Side-chain preferences of an antibody Fv against a RelE/ParE family toxin

An arginine stands out at this site, its long, positive side chain set on a strand between small residues, in a surface that also holds hydrophobic patches and scattered acidic groups. It belongs to a type II toxin-antitoxin system RelE/ParE family toxin from Sphaerotilaceae, possibly one domain of the full protein. All structures and binding changes here are computed, and none is measured.

The target sequence is MKLSSLQIEPEPLTALTVEAGKLLAAGKFSDLAERLGYAVALGRNPATAIQEDLRSSLAELGDTQLDYGAEPATRVKYFKPNDNNLYAVVECVLATTGGHGVLIELVVFGGGNEFHATLEQVSAAA

The starting antibody Fv is VH: QVQLQQSGAELVKPGASVKLSCKASGYNFLRGRLQWVKQRPGQGLEWIGEIRMRYGYANYNQKFKGKATLTVDTSSSTAYMQLSSLTSEDSAVYYCANLRGIRNYWGQGTTLTVSS VL: DVVMTQTPLSLPVSLGDQASISCRSSQSDDENNDYTYFHWYLQKPGQSPKLLIYKVSSRASGVPDRFSGSGSGTDFTLKISRVEAEDLGVYFCSQDGFMASTFGGGTKLEIK

In silico complex, binder last:
């Protein structure tokens, strides 16, 4: 997803990542994949990979679904200058109905006025 | 089976540097973060830092900035930790570990002895 | 910097006793708006540490129900209802934030 220089601030990035979490919790895997991709699909179809990684994460936790009613925990980090054009990451833990968490990460690449966000992580949080 | 295989014991002199390795198998190396932990004899565990395997981006405990350098070789699924300007305080067992999941994985540890 | 303080440092017991280990964090995860998980590890002699309790109170796979974890904020407790010989070793608490991880100094559970 292409981002403007105004959309790389903490509040817009947090809002985007929370929206990604809502799509995930609603089972809208194709919509999520079309919007943000899935950088760790690793040869799988991106929407299928998101679904599989969520199912595997919930199974590891002993849970069946995400909890829409809980406020997610978020954190924005900005990378120091680096050779991979990594700009920022938003770490977001989505509550499960069993009282556990699923970590999602949104990674932002770029510099100047051109930035891109991608979904990179769906895993059981410890 | 997930395995973290660490390099063998090291005996080095003060002032030298050493590079310890941790080879991962049995899971997708690129999805993970790998942590390094120090344990001096009879003492607790100290978190040194973590590295994002996909990017080679490292995050350090402030105490170890300038002492430890974390790197990866993605083609060999191997993480490295270099310790510089060694002193007797660096004598310890060093673990690599994957601590971010409920299936917590530890290497077997590498003993470093710094002796004049 | 987060500091994890464990008490006691050494806990001598007889087999069948109840044991209680405390851990205090210098910072609540709520204060920093960070999402932090609190865990307990057991390290037996000559072994790497192993996860015992994760997310305050959840037992890791294969951990007997005589182990229980509790707490919130900055104060956490591990209890063993009836100590068995295989429970002996060093127990570590851990706070695992998105920024950094921190370990306690350890509590040695040993036969008196």
């Amino acid at each position: 997803m292409k981002l403007s220089s105004l959309q790389i601030e903490p509040e817009p990035l947090t809002a985007l990542t929370v929206e990604a979490g809502k799509l995930l919790a609603a089972g809208k895997f194709s919509d999520l994949a079309e919007r943000l991709g899935y950088a760790v699909a690793l040869g799988r179809n991106p929407a299928t990979a998101i679904q599989e990684d969520l199912r595997s994460s919930l199974a590891e936790l002993g849970d069946t679904q995400l909890d829409y009613g809980a406020e997610p925990a978020t954190r924005v980090k900005y990378f120091k200058p680096n050779d991979n054009n990594l700009y920022a990451v938003v770490e977001c833990v989505l509550a499960t109905t069993g009282g556990h968490g699923v970590l999602i990460e949104l990674v932002v690449f770029g510099g100047g006025n051109e930035f891109h966000a991608t979904l990179e992580q769906v895993s059981a949080a410890a | 089976q997930v395995q973290l295989q660490q390099s063998g014991a090291e005996l080095v002199k003060p002032g030298a540097s050493v590079k310890l390795s941790c080879k991962a198998s049995g899971y997708n190396f690129l999805r993970g973060r790998l942590q390094w932990v120090k344990q001096r004899p009879g003492q607790g565990l100290e978190w040194i830092g973590e590295i994002r395997m996909r990017y080679g981006y490292a995050n350090y405990n402030q105490k170890f900035k300038g002492k430890a350098t974390l790197t990866v070789d993605t083609s060999s699924s191997t993480a490295y930790m270099q310790l510089s300007s060694l002193t007797s305080e660096d004598s310890a067992v060093y673990y690599c570990a994957n601590l971010r999941g409920i299936r917590n994985y530890w290497g077997q540890g590498t003993t470093l002895t710094v002796s004049s | 910097d987060v500091v994890m303080t464990q008490t006691p440092l050494s806990l001598p017991v007889s087999l069948g006793d109840q044991a209680s280990i405390s851990c205090r964090s210098s910072q609540s995860d709520d204060e920093n708006n960070d999402y932090t998980y609190f865990h307990w590890y057991l390290q037996k002699p000559g072994q790497s540490p192993k996860l015992l309790i994760y997310k305050v109170s959840s037992r890791a796979s294969g951990v007997p129900d005589r182990f229980s974890g509790s707490g919130s904020g900055t104060d956490f407790t591990l209890k063993i209802s009836r100590v068995e010989a295989e429970d002996l070793g060093v127990y570590f608490c851990s706070q695992d934030g998105f920024m950094a991880s921190t370990f306690g100094g350890g509590t040695k559970l040993e036969i008196k």

Residues are numbered sequentially along each chain. H: and L: mark the binder's heavy and light chains, and target residues, such as that arginine, R75, have no prefix. Each trial is compared with the template, the best design up to that point.

In the first trial, binding after H:Y57F is predicted to deteriorate. The CDR-H2 tyrosine rests against F79 and L86, whereas the phenylalanine variant cannot be placed reliably. Only a hydroxyl is removed, which suggests that this group matters, although these contacts do not show why.

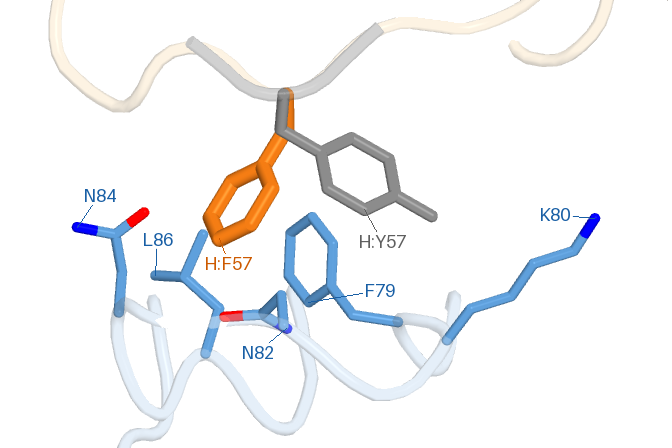
H:Y57F, laid onto the earlier pose near F79 and L86, with the old side chain gray, the new one orange and target residues blue. Dashes in these pictures mark polar contacts in a single prediction; the text follows the consensus of the predictions, so the two can differ.

With H:G101N/L:D34G, the binder likely ranks above the template, and it becomes the new one. In CDR-H3, H:N101 only grazes A124 and A126, as glycine did, and now E60 too. In CDR-L1, a faint contact with R75 disappears. The benefit may be indirect, since H:R103 gains a salt bridge with E60 and L:Y37 settles against R75.

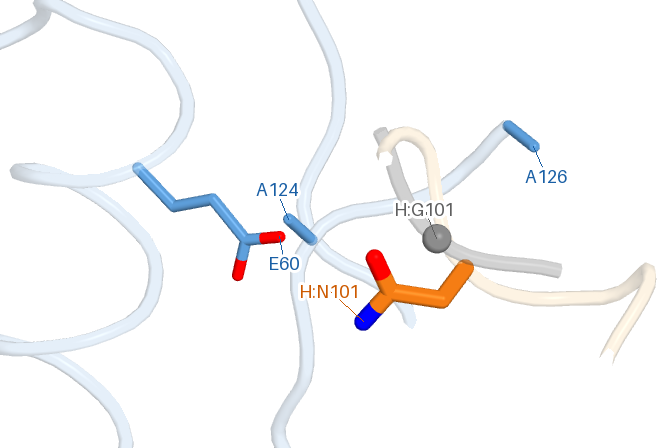
H:G101N with E60, A124 and A126.

With H:Y57N/L:Y35K installed, the binder is expected to prove far inferior. H:Y57 lies against F79, N82 and L86, and L:Y35 of CDR-L1 against A73 and V93. Both rings give way to polar side chains beside largely nonpolar surfaces, and no dependable pose emerges.

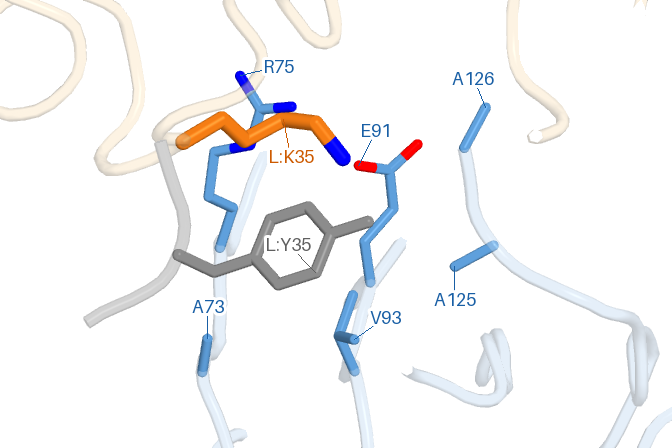
L:Y35K, laid onto the earlier pose near A73 and V93.

Once H:Y57Q/L:Y54D is introduced, the modelled binder holds the target far more loosely. The ring on F79 and L86 is again removed, along with a framework tyrosine that contacts the target's H100 and A126. The pose is uncertain, and lost aromatic packing at either position could be responsible.

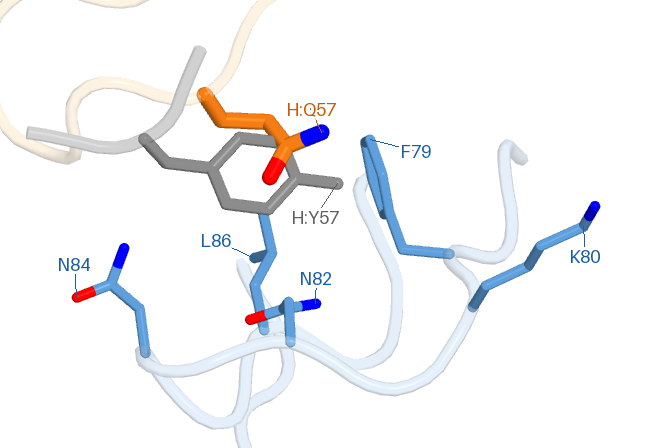
H:Y57Q with F79, N82 and L86.

The predicted outcome of L:Y37N/L:D96N is a gain in binding, and both swaps are carried forward. Position L:37 gives up its packing on R75 and V93 and merely brushes A126, while L:96 in CDR-L3 loses a backbone hydrogen bond to R75. These losses do not explain the gain. It may arise elsewhere, as H:R52 meets V89 and H:R100 no longer sits close to the like charge of R75.

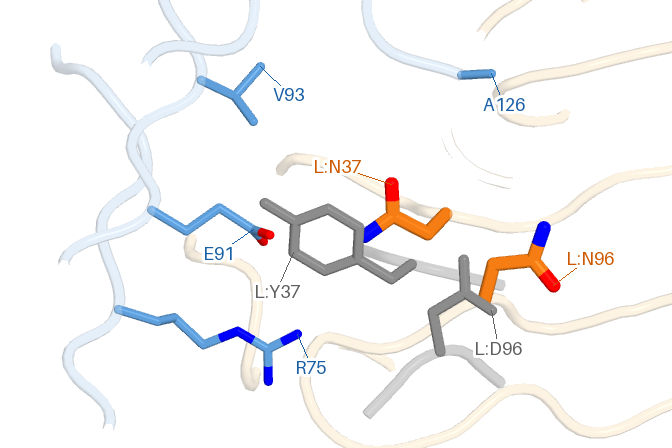
L:Y37N/L:D96N with R75, V93 and A126.

All told, the H:N101P/H:I102T variant is computed to bind far more weakly. Proline packs against A125 and A126, but threonine keeps only L61 from the isoleucine's contacts with E60, L61, A124 and A126, and the pose shifts. A constrained backbone and a smaller, more polar side chain may each disturb the fit of CDR-H3.

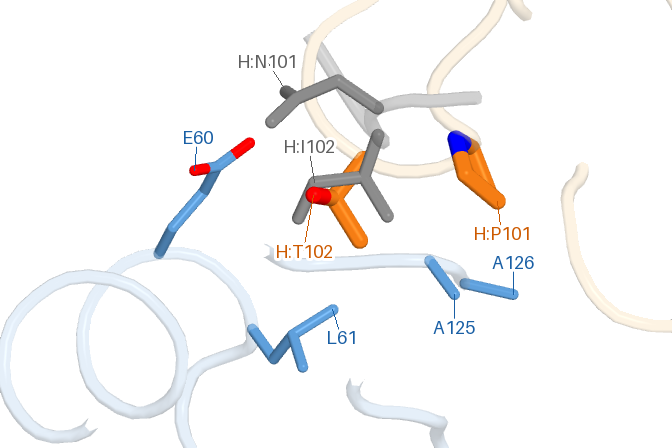
H:N101P/H:I102T with E60, L61, A125 and A126, the old binder laid onto the new pose.

Binding after H:Y57W is predicted to worsen. In the current template, the tyrosine packs on F79, N82 and L86 and forms a hydrogen bond to the backbone of K80. Tryptophan keeps L86 but trades the rest for N84, V107 and F109. Taken with the earlier swaps here, this suggests that the position needs both tyrosine's shape and its hydroxyl.

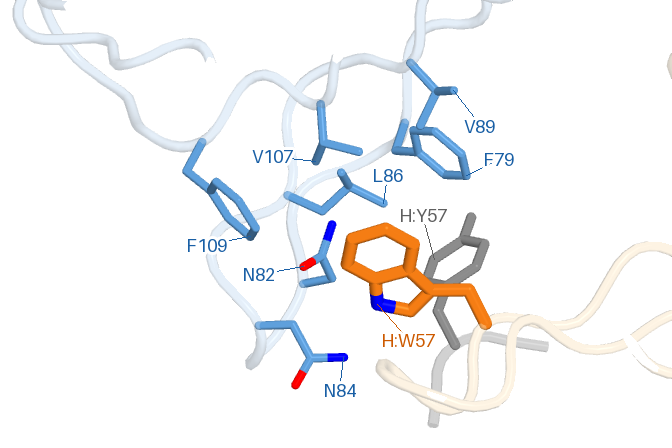
H:Y57W with F79, N82, N84, L86, V107 and F109.

With L:Y35K/L:F98V, the binder likely ranks alongside the template, which is retained. Lysine leaves V93 and only skims G99. Valine in CDR-L3 keeps R75, K77 and E91 but misses V76 and V89, while new packing by L:K55 on A126 and L:M99 on F79 may compensate. Since L:Y35K is tolerated here, H:Y57N becomes the likelier cause of their earlier joint loss.

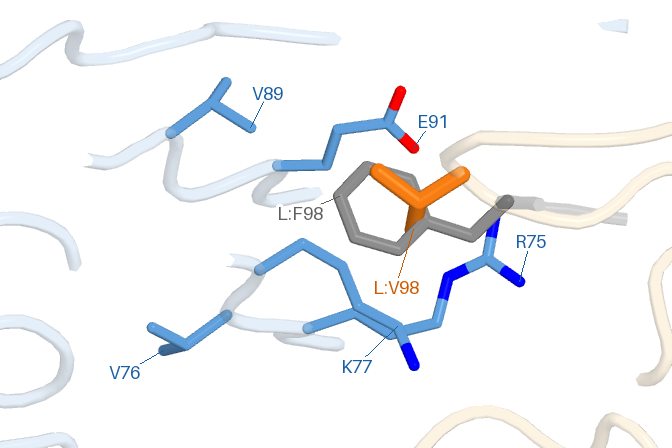
L:F98V with R75, V76, K77, V89 and E91.

With H:N59I/L:F98P in place, the binder is expected to be much poorer, and its pose is unresolved. H:N59 has no stable target contact to lose, whereas L:F98 spans R75, V76, K77, V89 and E91. Proline may distort CDR-L3, though a contribution from the CDR-H2 isoleucine cannot be excluded.

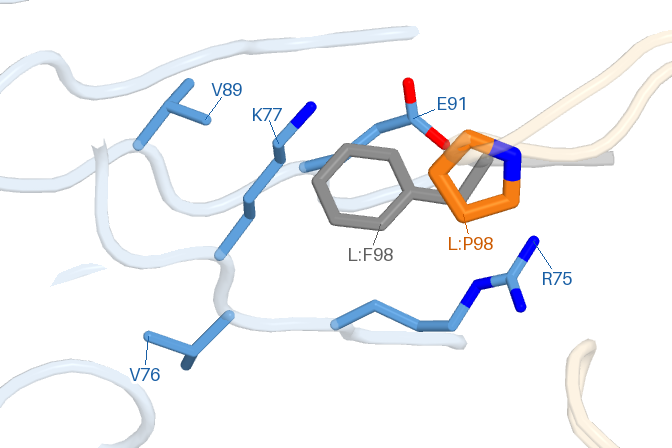
L:F98P, laid onto the earlier pose near R75, K77 and E91.

Once L:N32S/L:F98W is made, the modelled binder holds the target much as before, and the template stands. Serine in CDR-L1 loses the asparagine's hydrogen bond to R75 and lightly touches P72 and A73. Tryptophan, like valine, retains R75, K77 and E91, so L:98 appears to accept hydrophobic side chains of quite different sizes.

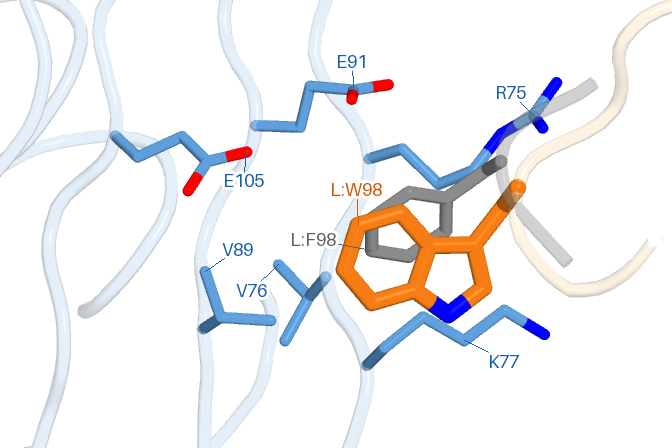
L:F98W with R75, K77, V89 and E91.

The predicted outcome of H:R31H/H:R54Q is a loss of binding. H:R31 in CDR-H1 forms a salt bridge with D53, and H:R54 in CDR-H2 forms one with E120. Both vanish and the binder adopts a different pose, with histidine against A39 and P46 and glutamine making no lasting contact. These acidic residues probably need long, positive partners.

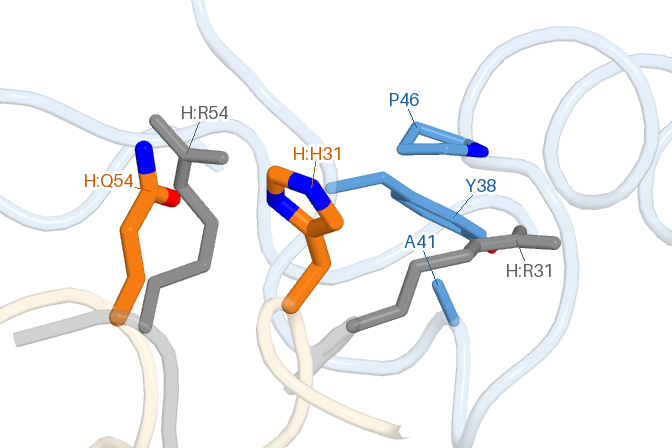
H:R31H/H:R54Q with Y38, A41 and P46, the old binder laid onto the new pose.

Overall, the H:Y55I variant is computed to bind far more strongly, and it becomes the template. This CDR-H2 tyrosine packs on L86, F109 and E120 and hydrogen bonds to E120. Isoleucine gives up that bond and L86, keeps packing on F109 and E120, and adds V107 and N84, with a backbone hydrogen bond to the latter. A compact, branched side chain seems to seat better on this hydrophobic patch, and H:Y57 now reaches N84 as well.

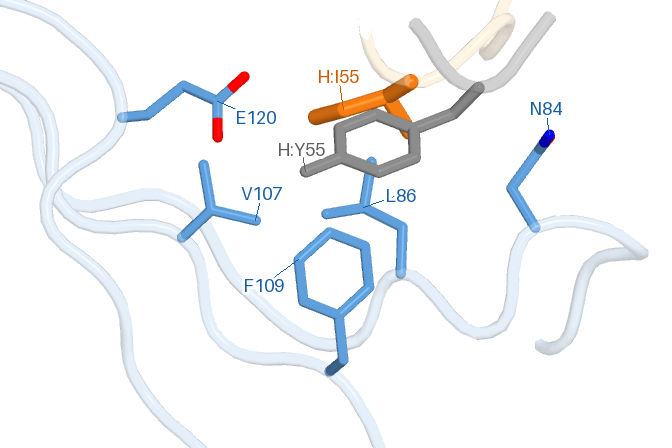
H:Y55I with N84, L86, V107, F109 and E120.

Binding after L:E31Y/L:Y35F is predicted to improve, and both CDR-L1 swaps are kept. The glutamate's salt bridge with R75 gives way to a tyrosine that lies across A73, T74, R75 and V93 and hydrogen bonds to R75 and E91. L:F35 adds A73 to its contact with V93. Broader aromatic coverage plausibly outweighs the lost charge pair, although neither swap is tested alone.

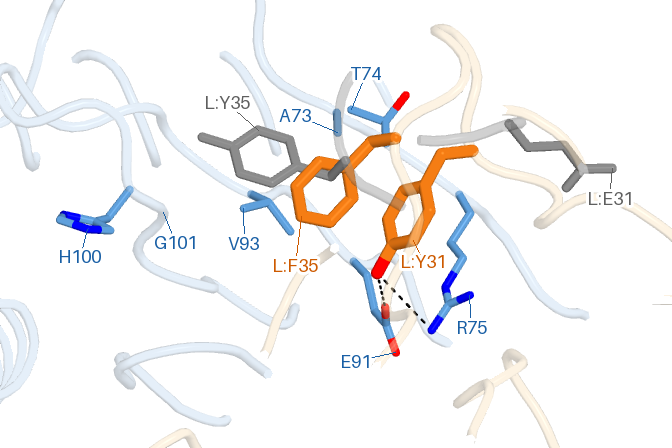
L:E31Y/L:Y35F with A73, T74, R75, E91 and V93.

With H:R54V/L:K55W, the binder likely ranks below the template. Valine touches V40 but cannot maintain the salt bridge with E120, which H:R52 takes up. Tryptophan in CDR-L2 adds packing on A126 but loses the lysine's hydrogen bond to the target's G101 backbone. Both trials that remove H:R54 score poorly, pointing to that arginine without isolating it.

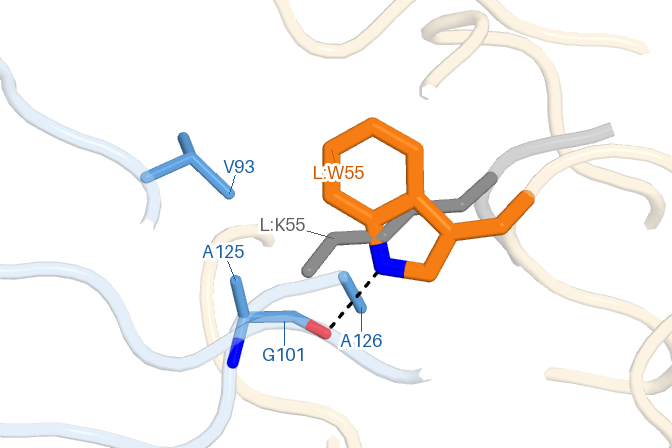
L:K55W with G101, A125 and A126.

With L:N37R installed, the binder is expected to prove about equivalent, so the swap is not kept. Arginine preserves the packing on A126, hydrogen bonds to its backbone and forms a salt bridge with E91. However, H:R33 loses its own bridge to E91, so one partner seems simply to replace another.

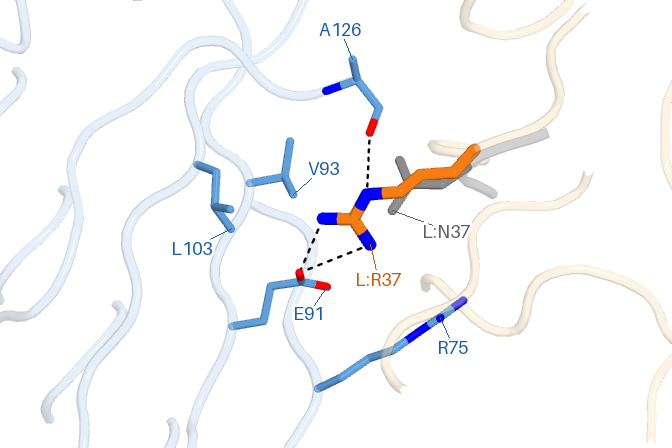
L:N37R with R75, E91 and A126.

The best design carries H:Y55I/H:G101N and L:E31Y/L:D34G/L:Y35F/L:Y37N/L:D96N. It has a confidently modelled interface and is predicted to bind far better than the starting Fv.

Its sequence is VH: QVQLQQSGAELVKPGASVKLSCKASGYNFLRGRLQWVKQRPGQGLEWIGEIRMRIGYANYNQKFKGKATLTVDTSSSTAYMQLSSLTSEDSAVYYCANLRNIRNYWGQGTTLTVSS VL: DVVMTQTPLSLPVSLGDQASISCRSSQSDDYNNGFTNFHWYLQKPGQSPKLLIYKVSSRASGVPDRFSGSGSGTDFTLKISRVEAEDLGVYFCSQNGFMASTFGGGTKLEIK

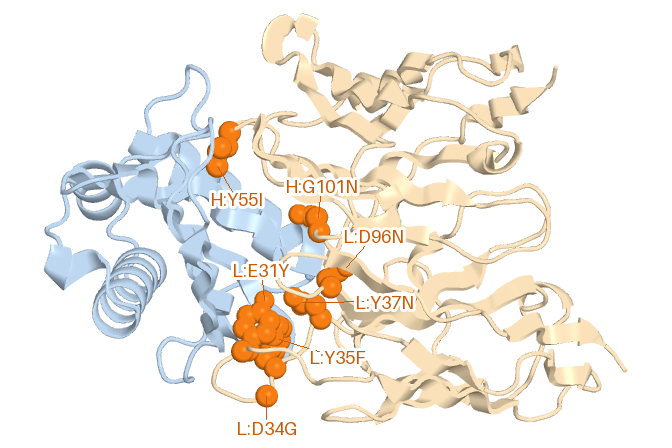
The final complex, with the target pale blue, the binder pale orange and side chains that differ from the start as orange spheres.

The predictions favor a binder that meets the target's acidic residues with arginines: H:R31 at D53, H:R33 at E91, H:R52 at E105, H:R54 at E120 and H:R103 at E60. They favor a branched hydrophobic residue at H:55 against V107 and F109, tyrosine at H:57 against F79 and L86, and isoleucine at H:102 between L61 and the target's C-terminus. Around R75, the preferred arrangement has tyrosine at L:31, a ring at L:35, aspartates at L:29 and L:30, and a hydrophobic residue at L:98, where size is flexible. They argue against replacing H:Y57 and, on the evidence of paired swaps, against removing H:R31, H:R54 or L:Y54, or placing proline at H:101 or L:98. An extra positive charge aimed at the already paired E91 offers no predicted benefit.